# Designing a minibinder against an ImmA/IrrE family metallo-endopeptidase

The target was an ImmA/IrrE family metallo-endopeptidase.

Target sequence: MKTRKWPVLPRRVQCVGGPVVVKRRKGLLTEDGREAWGLWDAEHRTIWIAPRLRREMQWRVFFHEAMHVCLSDSGLENVLPVDGVEALCDAVASARIVERLG

Starting binder sequence: MDDFDDDIVGNEIYALLVIKLISANKDKKKEKLFDKYADRVLKKQGMSKKELAKKLLKRAKILQKYDPVKDIFSKDGFEKALFELLKEAKR

All structures and binding outcomes here were predicted by computation, not measured.

## 1. Positions 7, 14 and 19

The first candidate mutated the binder from D to Y at position 7, Y to H at 14 and I to E at 19, all in helix 1. D7 had touched target W59, R96 and R100, and I19 target L76. Y14 had lain against target V92, A95, R96 and E99, hydrogen-bonding to E99. Predicted binding was much weaker than for the starting design, which remained the baseline. No reliable pose emerged to explain why.

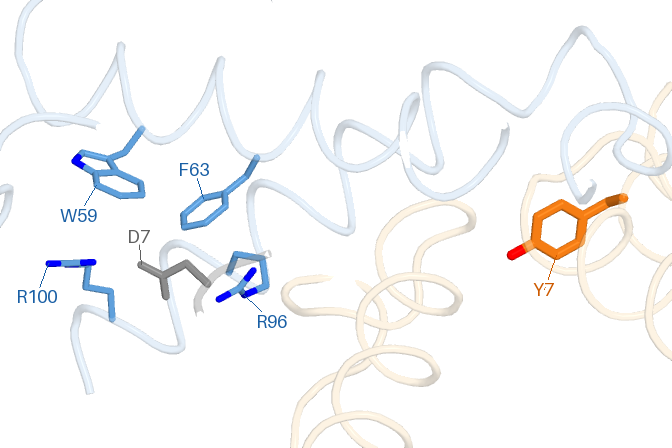
D to Y at position 7, overlaid on the earlier pose near target W59 and R96 (old side chain gray, new orange, target blue). Each close-up shows one of several predicted models, with close polar atoms joined by dashes; the discussion ignores those that don't recur across predictions.

## 2. Positions 22 and 73

Next came I to M at position 22 (helix 1) and F to R at 73 (a loop), which had touched target L80 and L88 respectively. Predicted binding hardly changed. M22 reached target L76, V79 and L80, perhaps offsetting the contact lost at 73.

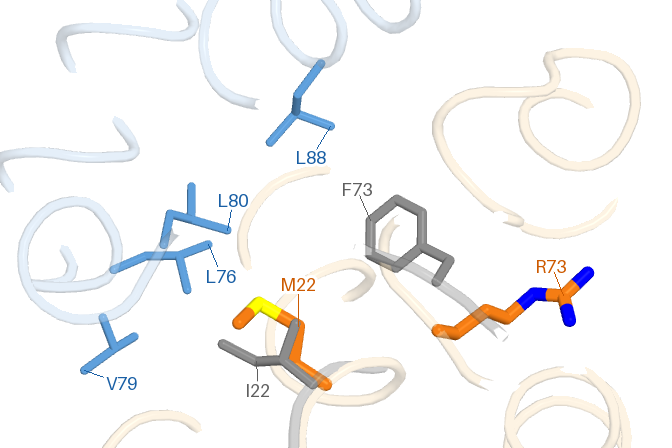
I to M at position 22 and F to R at 73, with target L76, V79, L80 and L88.

## 3. Positions 5 and 14

D to S at position 5, a loop residue grazing target Q14, accompanied Y to N at 14, whose ring had spanned target V92 to E99. This was a poorer predicted binder. S5 made no lasting contact and N14 kept only target V92, so asparagine was probably too small to replace the ring.

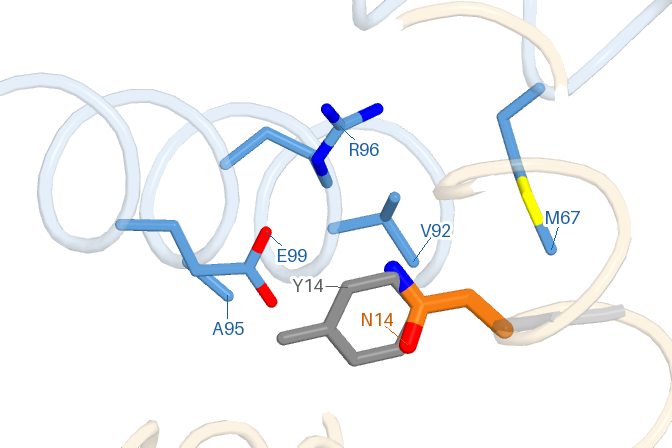
Y to N at position 14, with target V92, A95, R96 and E99.

## 4. Positions 19 and 72

The mutations were I to L at position 19, against target L76, and I to D at 72 (helix 4), against target P81 and G84. Predicted binding was similar. L19 preserved the hydrophobic contact, while D72 disengaged, suggesting that its site was dispensable.

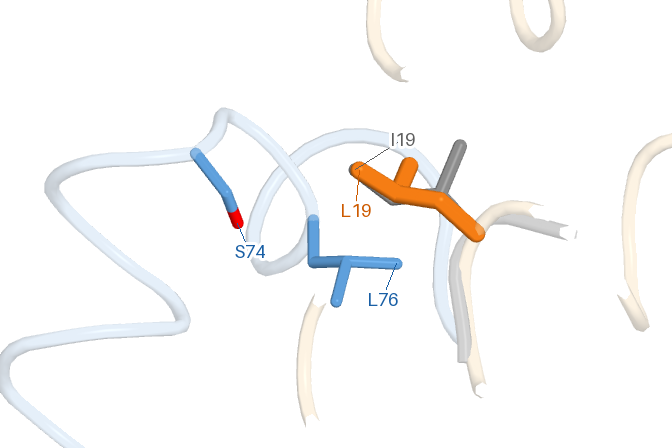
I to L at position 19, with target S74 and L76.

## 5. Positions 4, 5 and 7

This candidate combined F to Y at position 4, D to T at 5 and D to S at 7. Loop residue F4 had touched target P10, D5 had grazed Q14, and D7 had formed a salt bridge with R100. Expected binding stayed level. Y4 and T5 made no lasting contact, and S7 kept target W59 and a backbone hydrogen bond to R96. The salt bridge seemed unnecessary.

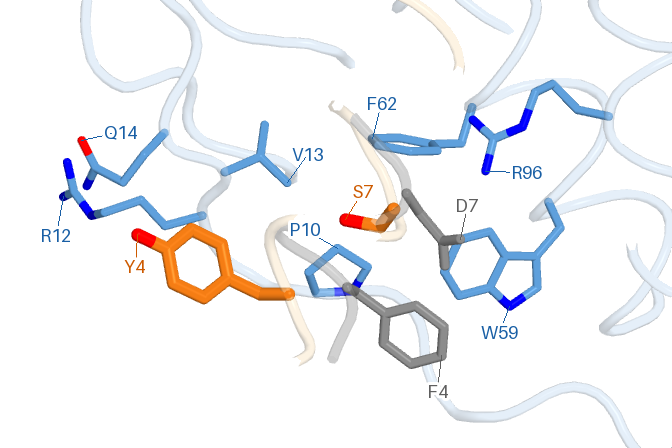
D to S at position 7 and F to Y at 4, with target P10, W59 and R96.

## 6. Positions 4 and 68

F to M at position 4 and P to W at 68 (helix 4) replaced residues touching target P10 and A91 respectively. The result was a comparable predicted binder. M4 met target R100, and W68 covered target L88 and A91, with no evident net benefit.

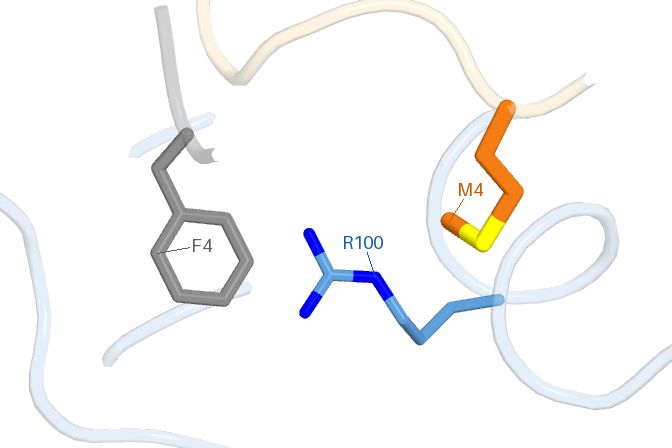
F to M at position 4 beside target R100, with the old binder overlaid on the new pose.

## 7. Positions 11, 12 and 59

Here the mutations were N to Q at position 11 and E to M at 12 (helix 1), with R to Y at 59 (helix 3). N11 had hydrogen-bonded to target R96 and the F63 backbone, and E12 to the target V16 backbone. R59 had paired with target E99. Predicted binding was far weaker. No dependable pose was found, although disrupting these polar links was a plausible cause.

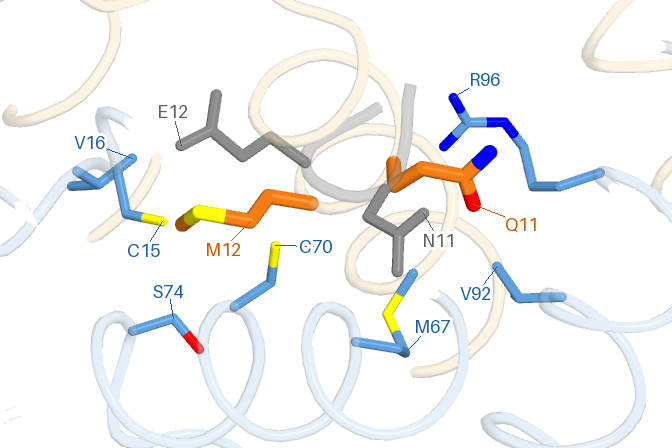
N to Q at position 11 and E to M at 12, with target V16, C70 and R96.

## 8. Positions 4 and 18

F to V at position 4, against target P10, came with V to I at 18 (helix 1), against target L76 and L88. Predicted binding held steady. V4 only brushed P10, while I18 retained both leucines, which apparently accommodated the extra carbon.

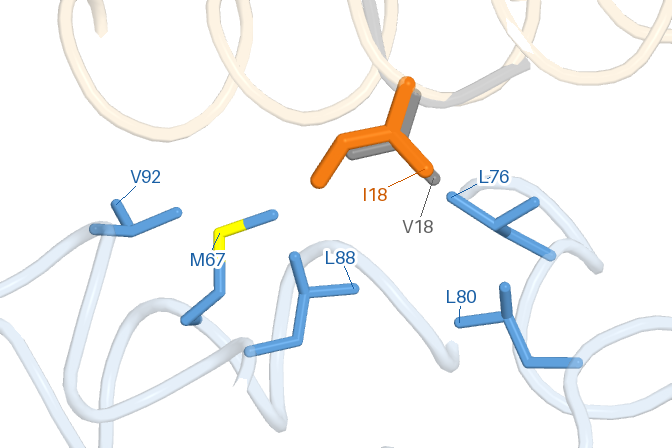
V to I at position 18, with target L76 and L88.

## 9. Positions 14 and 62

Y to R at position 14 and I to Y at 62 (helix 3) altered two residues that had both touched target A95 and E99. The candidate was expected to be a much weaker binder. It had no trustworthy pose, but flexible, charged arginine may have substituted poorly for a flat ring.

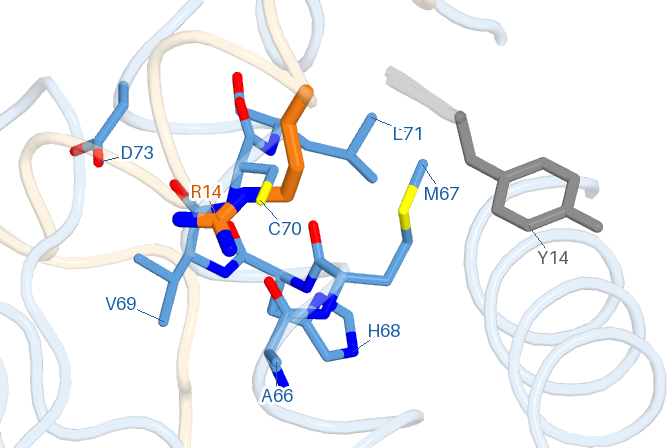
Y to R at position 14, overlaid on the earlier pose, with target M67, C70 and L71.

## 10. Positions 12, 33 and 37

E to D at position 12 joined two helix 2 mutations, L to I at 33 and Y to N at 37. On the target, E12 had contacted V16 and C70, L33 had touched G75, and Y37 had covered V16, D73 and S74. Predicted binding was much weaker. All three replacements made little or no contact, and binder R40 and K44 lost interactions with target V16, suggesting that helix 2 had loosened.

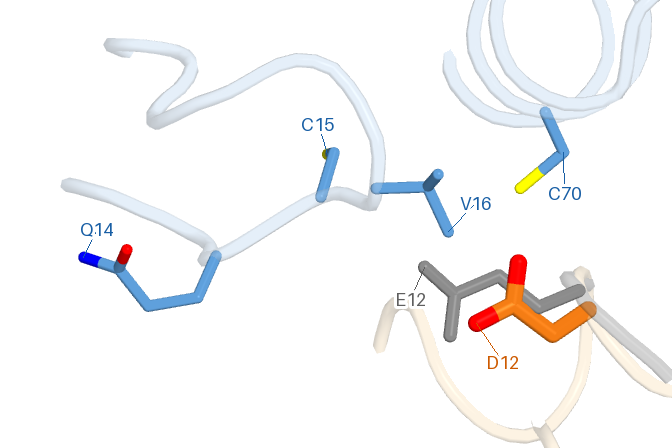
E to D at position 12, with target V16 and C70.

## 11. Positions 15 and 30

This candidate carried A to N at position 15 (helix 1) and K to M at 30 (helix 2). A15 had grazed target M67, C70 and L76, while K30 had no lasting contact. It was a better predicted binder and became the baseline.

N15 settled against target M67 and C70 and hydrogen-bonded to S74, whereas M30 only brushed target L76. Binder E12 and L33 lost contacts. An amide filling spare room and meeting a hydroxyl was a plausible benefit, though neither mutation was tested alone.

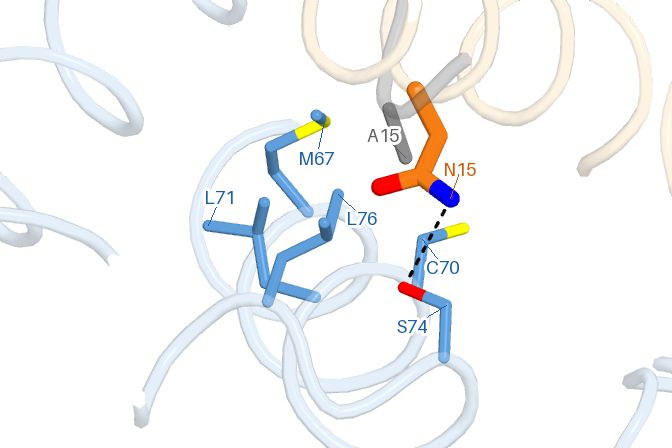
A to N at position 15, with target M67, C70 and S74.

## 12. Positions 5, 14 and 66

The new baseline received D to S at position 5, Y to M at 14 and Y to E at 66 (a loop). D5 had been free, Y14 had added target M67 to its contacts, and Y66 had touched target A91 and S94. A far poorer predicted binder resulted. M14 lost target M67 and E99, and E66 lost A91, so removing either ring could have mattered.

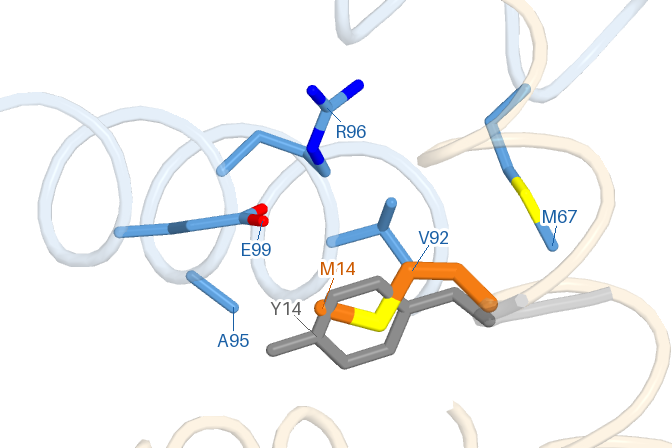
Y to M at position 14, with target M67, V92 and E99.

## 13. Positions 40 and 63

R to L at position 40 (helix 2) and L to F at 63 (helix 3) replaced residues touching target V16 and A91 respectively. Predicted binding was weaker. L40 kept its contact, and binder F63 added target L88 and V92. However, binder V18 and I22 left target L80, so the bulkier ring may have displaced helix 1.

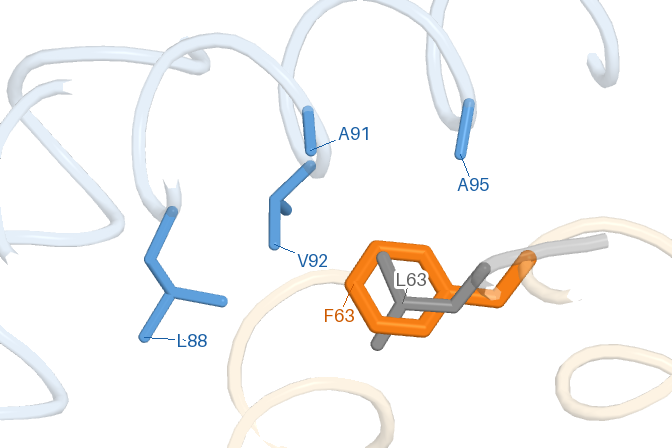
L to F at position 63, with target L88, A91 and V92.

## 14. Positions 14 and 33

Y to V at position 14, which had bridged target M67 and E99, came with L to S at 33, which had grazed target S74 and L76. This was expected to be a far weaker binder. S33 disengaged and V14 held only target M67 and V92, again suggesting that tyrosine's reach and hydroxyl mattered.

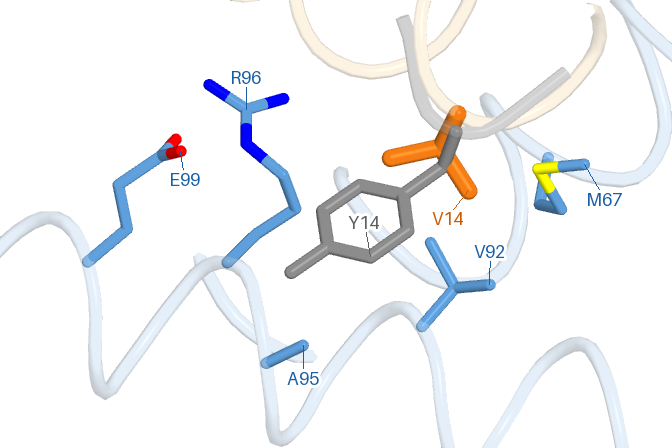
Y to V at position 14, with target M67, V92 and E99.

## 15. Positions 8, 12 and 66

The mutations were I to L at position 8 (helix 1), E to R at 12 and Y to Q at 66. On the target, I8 had touched V13 and C15, E12 had grazed Q14 and C70, and Y66 had met A91 and S94. Predicted binding was much weaker. The pose moved, L8 lost target C15, and binder N11 and Y14 also lost contacts, obscuring any single cause.

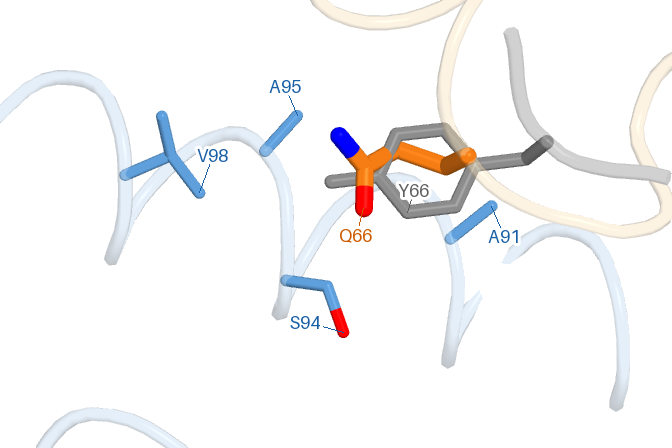
Y to Q at position 66, with target A91, S94 and A95.

## 16. Positions 44 and 63

K to M at position 44 (helix 2), grazing target Q14, accompanied L to A at 63, against target A91. The candidate was a much poorer predicted binder. M44 engaged target Q14, C15 and V16, but A63 lost contact, and binder V18 and I22 left target L80. Since phenylalanine at 63 accompanied similar helix 1 losses, leucine's size may have suited that site.

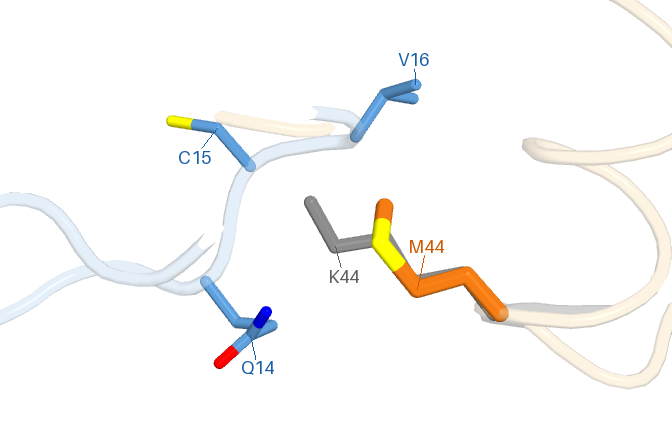
K to M at position 44 near target Q14, C15 and V16, with the old binder overlaid on the new pose.

## 17. Positions 11 and 63

N to V at position 11 was paired with L to K at 63. N11 had hydrogen-bonded to target F63 and R96, and L63 had touched target A91. Predicted binding was far weaker, with no reliable pose. Valine's side chain cannot hydrogen-bond, and lysine brought charge to a nonpolar site, so either could have contributed.

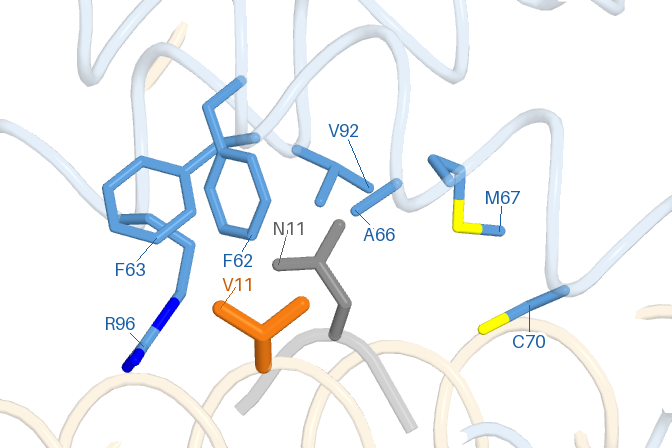
N to V at position 11, with target F63, A66 and R96.

## 18. Positions 7, 8 and 68

This candidate combined D to E at position 7, I to M at 8 and P to K at 68. On the target, D7 had touched W59, I8 had met V13 and C15, and P68 had rested on A87. Predicted binding was stronger, making this the baseline.

E7 moved to target P10, M8 added target A66, and K68 kept target A87. Binder F4 and D5 gained contacts along target V13 to V16. Flexible methionine and a better-seated N-terminal loop may have helped, but the three mutations were not separated.

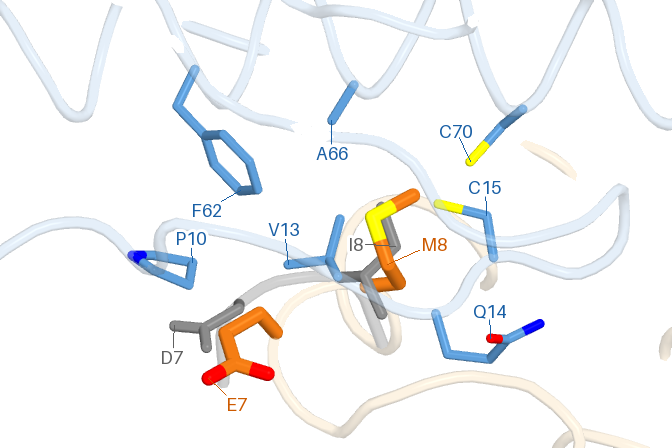
I to M at position 8 and D to E at 7, with target P10, V13, C15 and A66.

## 19. Positions 3 and 73

D to F at position 3, a loop residue grazing target Q14 to V16, came with F to S at 73, against target L80. The result was a much poorer predicted binder. Neither replacement held a contact, and binder F4 and D5 lost their recent gains. Because arginine at 73 had been tolerated in candidate 2, a disturbed N-terminal loop was a plausible cause.

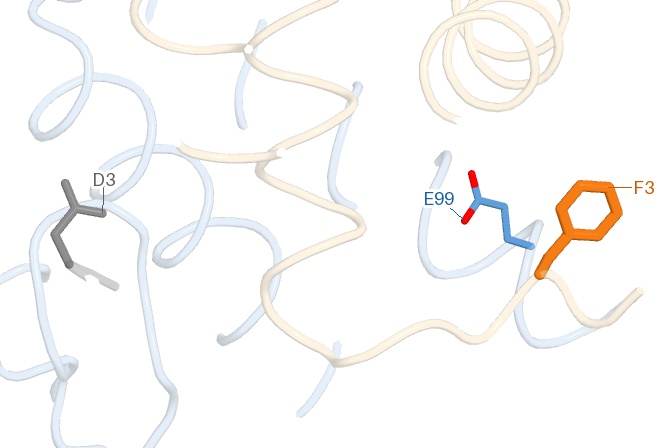
D to F at position 3, with target E99 and the old binder overlaid on the new pose.

## What the target wants from a binder

Candidate 18 was the best predicted binder. It carried D to E at position 7, I to M at 8, A to N at 15, K to M at 30 and P to K at 68.

Final binder sequence: MDDFDDEMVGNEIYNLLVIKLISANKDKKMEKLFDKYADRVLKKQGMSKKELAKKLLKRAKILQKYDKVKDIFSKDGFEKALFELLKEAKR

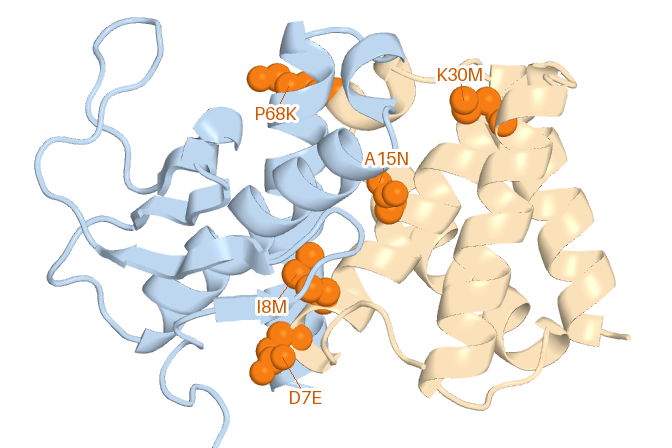
The final complex, with the target pale blue, the binder pale orange and the mutated side chains as orange spheres.

The predictions favored an interface centered on binder helix 1, although mutations were always tested in groups. Position 14 appeared to need tyrosine, lying across target M67, V92, A95 and R96 and hydrogen-bonding to E99. Asparagine suited positions 11 and 15, bonding to target F63 and R96 and to S74 respectively. Methionine at 8 fitted target V13, C15 and A66, while hydrophobic side chains at 18, 19 and 22 covered target L76, L80 and L88.

Elsewhere on the binder, the predictions favored keeping Y37, L63 and Y66, while positions 4, 68 and 72 tolerated change in the starting design. They disfavored every candidate that replaced binder N11, E12, Y14 or L63, and gave no reward for peripheral contacts gained while helix 1 lost its own.